# Refining an antibody against a BON domain protein

The target is a BON domain protein from Planctomycetia, possibly a single domain of it: MVLGKPVPDKTLLRSVTQKISQRSGGSGSKVVASVNGGVVTLTGVLGQEYQRRPLLSSMSGISGVRRTVDQMTVAPPKKREQ

The starting binder is an antibody Fv: VH: EVQLQQSGPELVQPGASVKISCKTSGYGVTFPYMHWVKQSHGKSLEWIGGIQLGSGKTSYKQSFKDKATLTVDKSSSTAYMELNSLTSEDSAVYYCATTFFDYWGQGTLVTVSA VL: DILLTQSPAILSVSPGERVSFSCRASQSVDDYLHWFQQRINGSPRLLIEYATTLLSGIPSRFSGSGSGTDFTLTINSVESEDIADYYCQQTYDNSVTFGSGTKLEIK

Structure prediction before any mutation:
Amino acid sequence: MVLGKPVPDKTLLRSVTQKISQRSGGSGSKVVASVNGGVVTLTGVLGQEYQRRPLLSSMSGISGVRRTVDQMTVAPPKKREQ
Amino acid sequence: EVQLQQSGPELVQPGASVKISCKTSGYGVTFPYMHWVKQSHGKSLEWIGGIQLGSGKTSYKQSFKDKATLTVDKSSSTAYMELNSLTSEDSAVYYCATTFFDYWGQGTLVTVSA
Amino acid sequence: DILLTQSPAILSVSPGERVSFSCRASQSVDDYLHWFQQRINGSPRLLIEYATTLLSGIPSRFSGSGSGTDFTLTINSVESEDIADYYCQQTYDNSVTFGSGTKLEIK
């Protein structure tokens, strides 16, 4: 097993953004990534709390990630009928 | 601030096993991979192996393949290394370190009594 | 295994002097060579990754050079806080190995 070379932040951002899109398509989630020095910061809103861990785990599979900082919030439950 | 916190020193008898923990103490921070490194008395550093923290997939240096077992508890973000069949040659400081070796735990001293 | 040979085992210099640490690999590791500092009773601390890239927070007096098989860590003006052991590490192909270290002493 070999550690890869550093990945430019723009390239890493593209990979992370693609993974977010794959994981949250069609949901109420609006998650945004930023990358600085290989550190991925996730902000924005998850539609549901159960989506958090699978999304974070998927970041571990992206080459060049040093660590992920989770700053996401969860959307409040929608009020049922009114 | 991110820190890797390792379990405390162990004094054990030959033939026993020991399980060392390594926990990330920064809320909201996850690492993709954790390495384990042995430093014997007299300064040598040896890579033991590593584990993907998301999947639990492991890799080992051949010489440690039958000595060490790496696991992770995803719910607590804690990595573990178990060393089996301890001998005096296993007496050392053991470190965990993150993917790019940019964060290290404080080390865990294992002393195997003669 | 890729062997990393560090020489000399001990460097003894006066404050303010320039010092260089040598690391030689038994085969090419491209630029997958990294440098660590370890002070007495401390954990290893990454100084330079990928031969030449200085980590954030490391003083600019540290620099790295080389590629392939011959690598150098340089401190251009040694300070008393630099008393430590210095290790090279390779992460090229299949495994991770460390050099045997060079101890820096201040006269």
């Amino acid at each position: 097993m070999v550690l890869g070379k550093p990945v430019p932040d723009k390239t890493l951002l593209r990979s992370v953004t693609q993974k977010i899109s794959q994981r949250s398509g069609g949901s109420g989630s609006k998650v945004v990534a930023s990358v600085n020095g290989g550190v991925v910061t996730l902000t924005g809103v998850l539609g549901q709390e159960y989506q958090r861990r699978p999304l974070l785990s998927s970041m571990s599979g992206i080459s060049g990630v040093r660590r992920t900082v989770d700053q996401m919030t969860v959307a409040p439950p929608k009020k049922r009928e009114q | 601030e991110v820190q890797l916190q390792q379990s405390g020193p162990e004094l054990v008898q030959p033939g026993a096993s020991v399980k060392i923990s390594c926990k990330t103490s920064g809320y909201g921070v996850t690492f993709p991979y954790m390495h384990w490194v042995k430093q014997s008395h007299g300064k040598s550093l040896e890579w033991i192996g590593g584990i993907q923290l998301g999947s639990g997939k492991t890799s080992y240096k051949q010489s440690f393949k039958d000595k060490a077992t790496l696991t992770v508890d995803k719910s607590s973000s804690t990595a573990y290394m178990e060393l089996n069949s301890l001998t005096s040659e296993d007496s050392a400081v053991y470190y965990c370190a993150t993917t790019f070796f940019d964060y290290w735990g404080q080390g865990t001293l294992v002393t195997v009594s003669a | 295994d890729i062997l990393l040979t560090q020489s000399p085992a001990i460097l003894s210099v006066s404050p303010g002097e320039r010092v260089s640490f040598s690391c030689r690999a038994s085969q090419s590791v491209d630029d997958y060579l990294h440098w660590f500092q370890q002070r007495i009773n401390g954990s290893p601390r990454l100084l330079i990754e990928y031969a030449t890239t200085l980590l954030s927070g490391i003083p600019s007096r540290f620099s790295g050079s080389g590629s392939g098989t011959d690598f150098t860590l340089t401190i251009n003006s040694v300070e008393s806080e630099d008393i430590a052991d210095y290790y090279c590490q390779q992460t090229y192909d299949n495994s991770v190995t460390f050099g045997s270290g060079t101890k820096l002493e201040i006269k």

Every effect on binding described here, like every structure, is a computer prediction rather than a measurement. Numbering is sequential along each chain, not by antibody convention.

At the outset, heavy-chain CDR-H1 makes backbone hydrogen bonds with target strand residues T68 and D70. Hydrophobic side chains lie against target R67, and acidic ones pair with R66. The light chain meets the target's N-terminal loop from L3 to P6. Each variant is built on the incumbent, the best design so far.

## Variant 1

Problem: Light-chain Y92 has no stable contact, and D93 only grazes target V2. What does Y92V/D93T do?

Solution: It is predicted to be neutral, and the incumbent stays. Both new residues merely brush target V2, suggesting that these positions are peripheral.

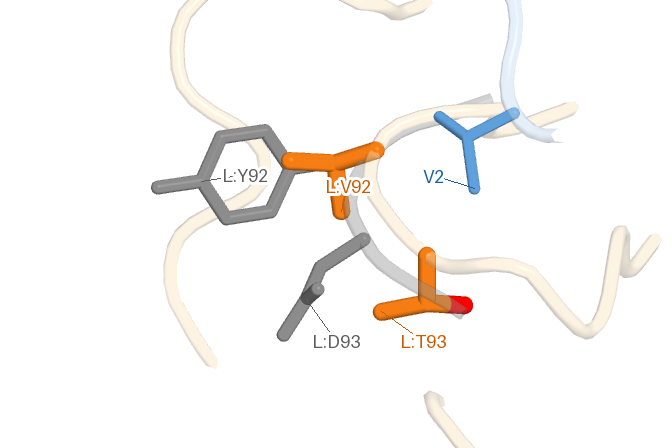
Light-chain Y92V/D93T near target V2, with old side chains gray, new ones orange and target residues blue. Each close-up shows one of several predicted models, with close polar atoms joined by dashes; a bond that most other predictions lack is treated as absent in the text.

## Variant 2

Problem: Heavy-chain Y103 rests on target R67. Light-chain Y50 hydrogen-bonds to the target's G4 backbone and covers K5 and P6, while light-chain L55 lacks a steady partner. How does heavy-chain Y103F with light-chain Y50V/L55Y fare?

Solution: It is superior by the score and becomes the incumbent. F103 still meets target R67, so the hydroxyl seems dispensable. V50 retains only target K5, Y55 grazes R66, and heavy-chain F100 gains target K5 and P6. This repacking may offset the lost hydrogen bond, but no substitution can be credited alone.

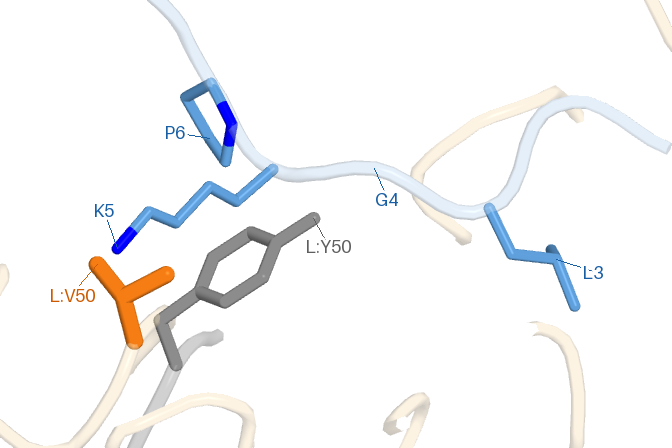
Light-chain Y50V beside target L3 through P6.

## Variant 3

Problem: Target R66 forms a salt bridge with heavy-chain D102 and brushes light-chain Y55. What follows from heavy-chain D102E with light-chain Y55Q?

Solution: The pair is predicted to be tolerated but is not kept. Both new residues only skim target R66, so preserving the charge does not preserve the bridge. New packing of heavy-chain Y33 and F101 against target V2 and L3 may compensate.

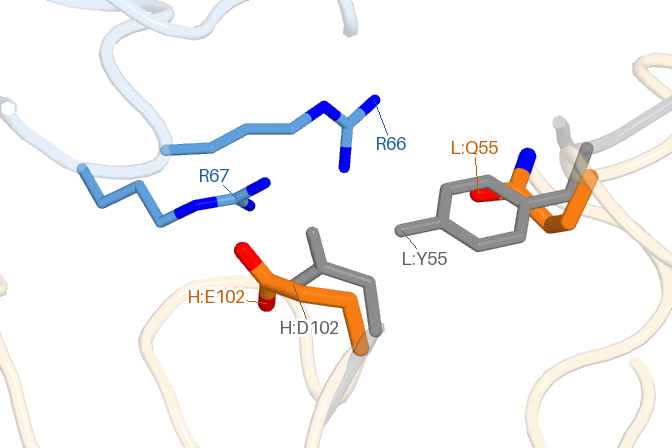
Heavy-chain D102E and light-chain Y55Q near target R66 and R67.

## Variant 4

Problem: Heavy-chain G28 bonds backbone to backbone with target D70, and heavy-chain S59 contacts target M1. What is the effect of G28F/S59I?

Solution: It is predicted to be deleterious and is dropped. F28 keeps the bond and adds packing on target D70, but I59 loses M1. Either that loss or the loss of glycine's flexibility could be responsible.

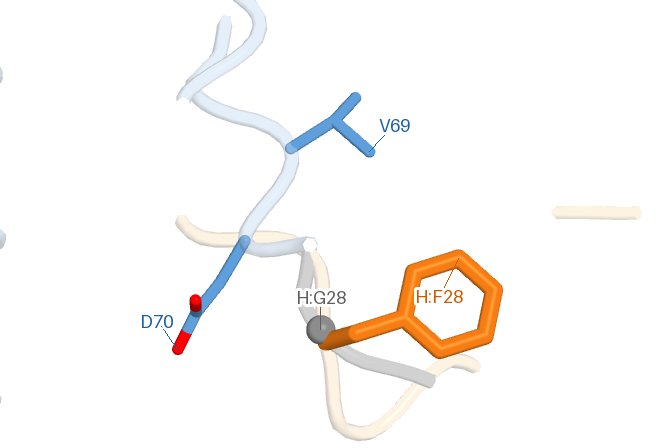
Heavy-chain G28F beside target V69 and D70.

## Variant 5

Problem: Heavy-chain F31, S59 and D102 engage target R67, M1 and R66, respectively. What happens with F31W/S59G/D102W?

Solution: The variant is far inferior by the score and is discarded. No reliable pose emerges. Bulky tryptophans might crowd the target arginines, and W102 cannot form a salt bridge.

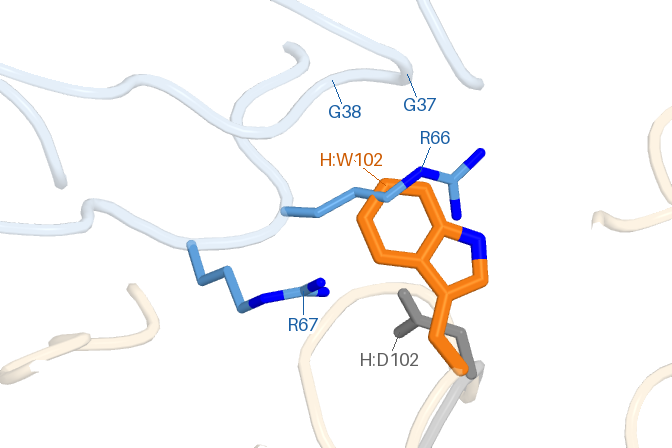
Heavy-chain D102W laid onto the incumbent's pose, near target G37, G38, R66 and R67.

## Variant 6

Problem: Heavy-chain L53 has no lasting contact, while light-chain N94 lies against target M1 and light-chain S95 skims it. How does heavy-chain L53T with light-chain N94D/S95T compare?

Solution: It is level by the score, so the incumbent stands. T53 grazes target S60, and heavy-chain G54 gains a backbone hydrogen bond to that serine. D94 and T95 let go of target M1, perhaps cancelling the gain.

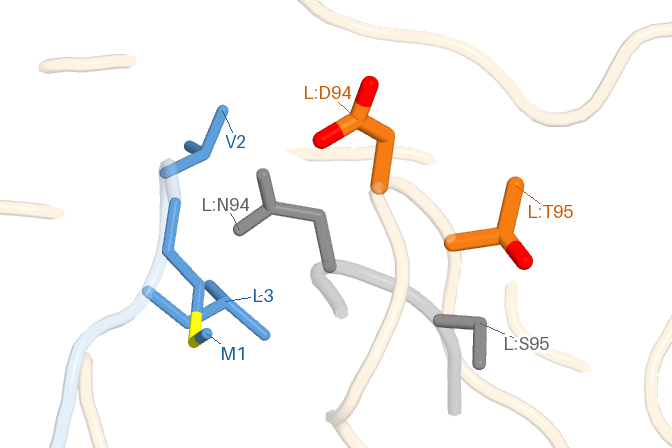
Light-chain N94D/S95T beside target M1, V2 and L3.

## Variant 7

Problem: Heavy-chain Y33 brushes target M1, heavy-chain F100 spans target G4 through P6, G64 and R66, and light-chain V50 meets target K5. What comes of heavy-chain Y33H/F100A with the light-chain reversion V50Y?

Solution: The combination is predicted to be beneficial and is carried forward. A100 hardly reaches the target, and light-chain D31 loses its salt bridge to target K5, but Y50 recovers the G4 hydrogen bond and P6 packing. Heavy-chain H33 and H35 now contact target M1, heavy-chain T99 meets L3, and light-chain T91 meets V2. Removing the phenyl ring plausibly lets the target's hydrophobic N-terminus settle between the chains, though that substitution is not tested alone.

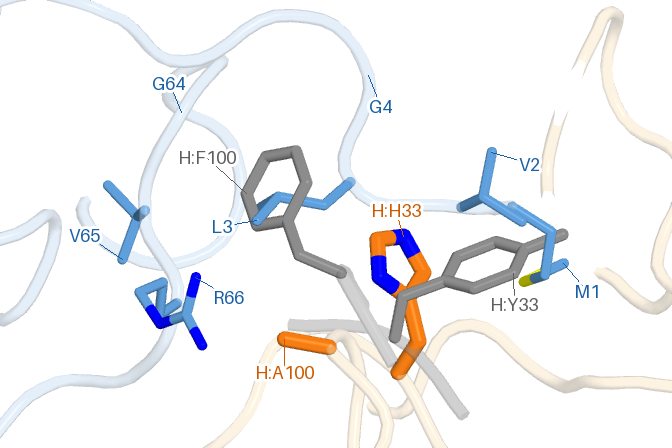
Heavy-chain Y33H/F100A with target M1 through G4 and G64 through R66.

## Variant 8

Problem: Heavy-chain P32 nestles against target S60, V65 and R66, and heavy-chain F103 against R67. Light-chain Y32 grazes target G4 and K5. What does heavy-chain P32N/F103M with light-chain Y32A do?

Solution: It is predicted to be severely damaging and is rejected. Without a dependable pose the cause is uncertain, but proline's rigid ring may shape CDR-H1 for pairing with the target strand.

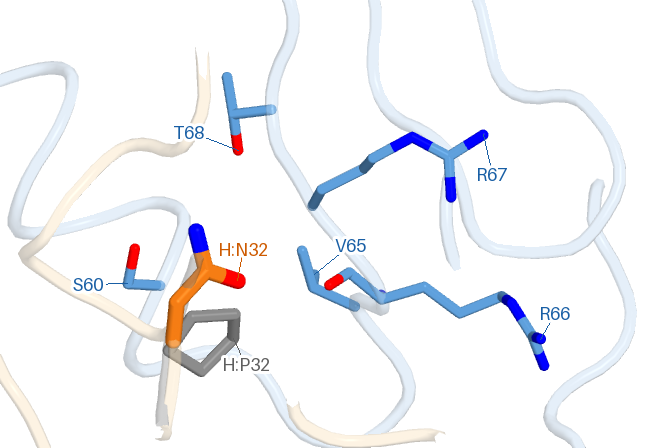
Heavy-chain P32N laid onto the incumbent's pose, near target S60 and V65 through T68.

## Variant 9

Problem: Heavy-chain H35 contacts target M1 and V2, and heavy-chain F103 contacts R67. Where does H35Y/F103W rank?

Solution: By the score it is far inferior, and the incumbent remains. W103 keeps target R67, but Y35 holds only V2. Heavy-chain Q52 loses target M1 and heavy-chain T99 loses L3, although light-chain D31 regains its bridge to K5. The larger tyrosine may displace the target's N-terminus.

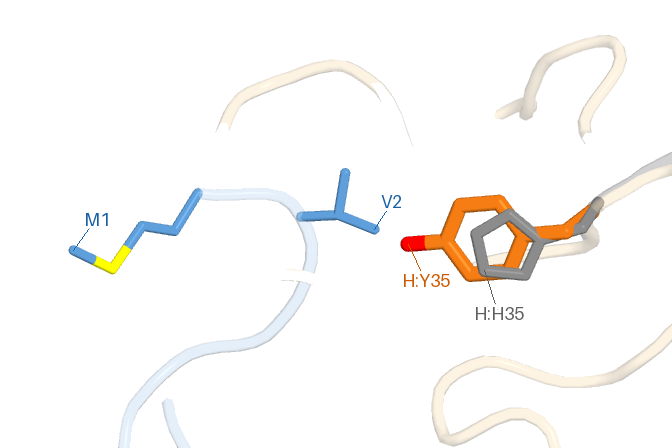
Heavy-chain H35Y beside target M1 and V2.

## Variant 10

Problem: Heavy-chain Q52 and F103 rest on target M1 and R67, respectively, and light-chain N94 skims target M1 and V2. What about heavy-chain Q52K/F103Y with light-chain N94D?

Solution: These substitutions are predicted to be neutral together and are not adopted. K52 and Y103 keep the same partners, while D94 gives up only glancing contacts, which probably explains the tie.

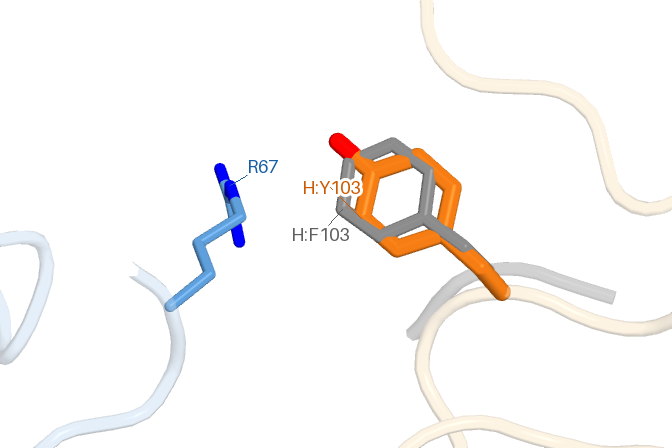
Heavy-chain F103Y beside target R67.

## Variant 11

Problem: Heavy-chain D102 now forms salt bridges with target R66 and R67, while light-chain Y32 brushes target G4 and K5. How does heavy-chain D102P with light-chain Y32L fare?

Solution: It is predicted to be strongly deleterious and is set aside. The complex cannot be modelled confidently. Proline removes the charge facing the arginines and may distort CDR-H3, though Y32L could also contribute.

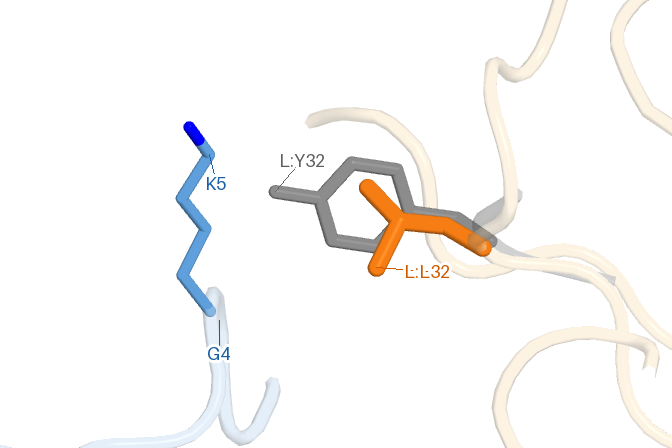
Light-chain Y32L laid onto the incumbent's pose, near target G4 and K5.

## Variant 12

Problem: Heavy-chain G28 and F31 engage target D70 and R67, respectively, and light-chain Y50 holds target G4 and P6. What results from heavy-chain G28T/F31M with light-chain Y50R?

Solution: Far inferior by the score, it is dropped. Its placement is uncertain, so contacts offer no explanation. Losing aromatic surfaces, or adding positive charge near target K5, might be costly.

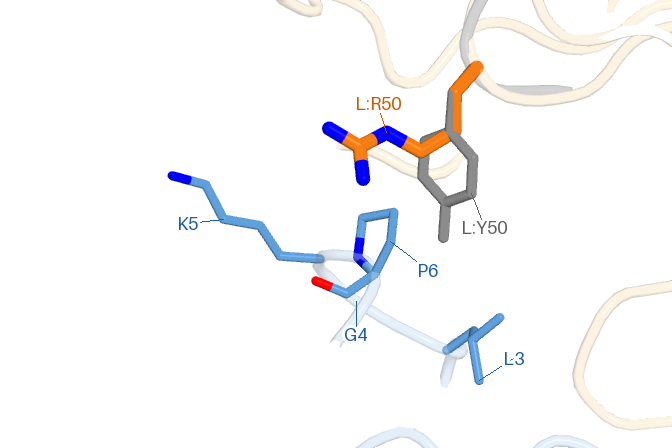
Light-chain Y50R laid onto the incumbent's pose, near target L3 through P6.

## Variant 13

Problem: Heavy-chain V29 and S59 lie against target R67 and M1, respectively, and heavy-chain D102 bridges R66 and R67. What does V29T/S59D/D102T change?

Solution: It is predicted to be highly damaging and is not kept. T29 still meets target R67, but uncharged T102 only grazes R66. D59 scarcely reaches target M1, which heavy-chain H35 also loses. The missing salt bridges are a likely cause, perhaps compounded by the looser N-terminus.

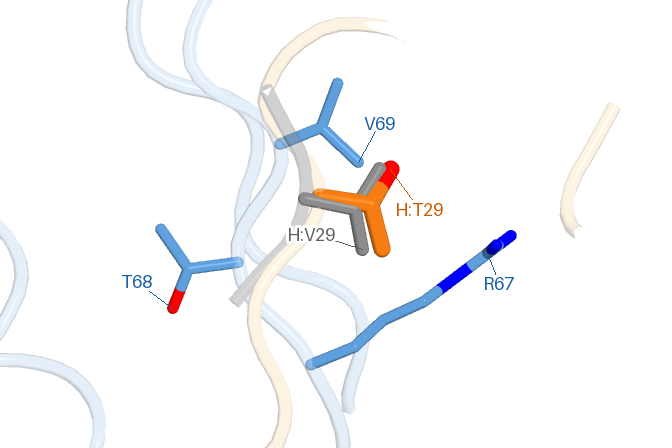
Heavy-chain V29T beside target R67, T68 and V69.

## Variant 14

Problem: Heavy-chain T30 pairs its backbone with that of target T68, and heavy-chain Q52 contacts target M1. How does T30V/Q52K compare?

Solution: It is predicted to be advantageous and becomes the incumbent. V30 keeps the backbone bond and adds packing against target L56 on the helix, while K52 stays on M1. Valine replaces threonine's hydroxyl with a methyl, which suits a leucine neighbor. Since Q52K also appears in neutral variant 10, T30V seems the likelier contributor, though neither is isolated.

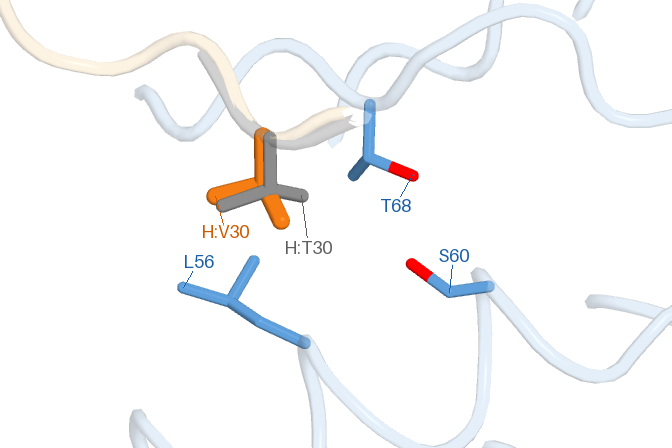
Heavy-chain T30V with target L56, S60 and T68.

## Variant 15

Problem: Heavy-chain F31 and K52 rest on target R67 and M1, respectively, and light-chain Y55 skims target R66. What follows from heavy-chain F31S/K52R with light-chain Y55W?

Solution: The set is predicted to be strongly deleterious, and the incumbent holds. No trustworthy pose results, as with every variant replacing F31. Its flat ring may be important against target R67, although other substitutions always accompany its removal.

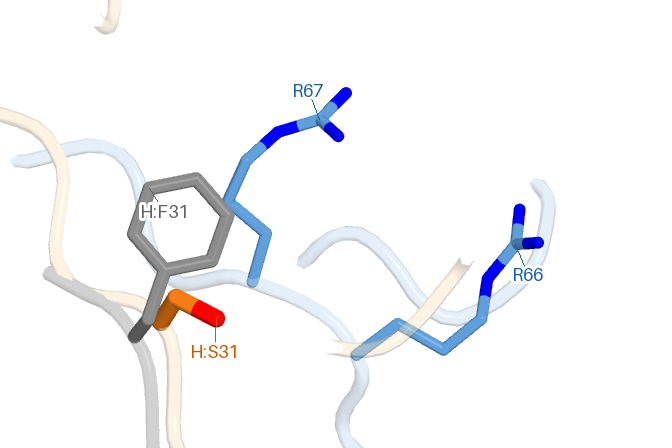
Heavy-chain F31S laid onto the incumbent's pose, near target R66 and R67.

## Variant 16

Problem: Heavy-chain G28 bonds to target D70, heavy-chain A100 grazes target L3 and R66, and light-chain Y50 holds target G4 and P6. What happens with heavy-chain G28Y/A100P and light-chain Y50T?

Solution: The result is far inferior by the score and is discarded. Y28 and P100 add packing on target D70 and R66, but T50 loses the G4 hydrogen bond. Heavy-chain D102 also loses its bridge to target R66, and heavy-chain P32 and T99 release target V65 and L3. Proline may bend CDR-H3 out of position.

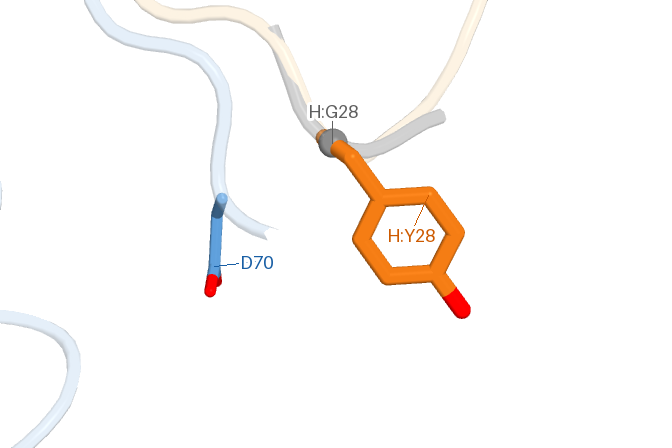
Heavy-chain G28Y beside target D70.

## What the target wants

The best design overall is variant 14: VH: EVQLQQSGPELVQPGASVKISCKTSGYGVVFPHMHWVKQSHGKSLEWIGGIKLGSGKTSYKQSFKDKATLTVDKSSSTAYMELNSLTSEDSAVYYCATTAFDFWGQGTLVTVSA VL: DILLTQSPAILSVSPGERVSFSCRASQSVDDYLHWFQQRINGSPRLLIEYATTLYSGIPSRFSGSGSGTDFTLTINSVESEDIADYYCQQTYDNSVTFGSGTKLEIK

It carries heavy-chain T30V/Y33H/Q52K/F100A/Y103F and light-chain L55Y. It is far superior to the start by the score, and its interface is predicted with confidence.

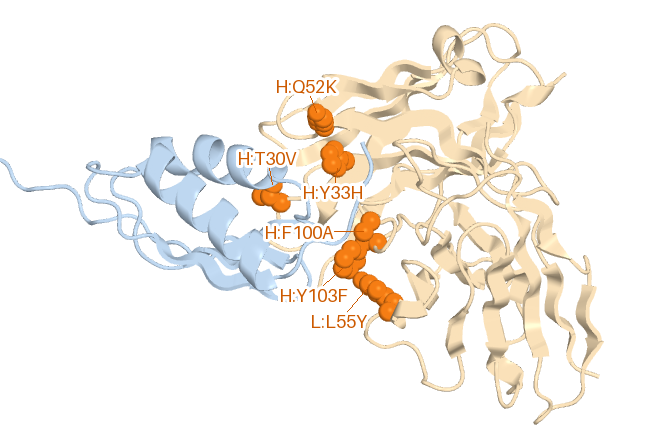
The final complex, with the target pale blue, the binder pale orange and side chains that differ from the start as orange spheres.

Along the target's strand and helix, the predictions favor backbone pairing through heavy-chain G28 and V30, with the hydrophobic valine reaching target L56 and heavy-chain P32 beside it. Around target R66 and R67, they favor acids at heavy-chain 102 and light-chain 49, with aromatic rings at heavy-chain 31 and 103. For the target's N-terminal loop, they favor histidines at heavy-chain 33 and 35, and a small alanine at heavy-chain 100 combined with a hydrogen-bonding tyrosine at light-chain 50.

The predictions argue against removing the charge at heavy-chain 102, replacing heavy-chain G28, F31 or P32, or enlarging heavy-chain H35. Each of these cautions rests on substitutions made in combination.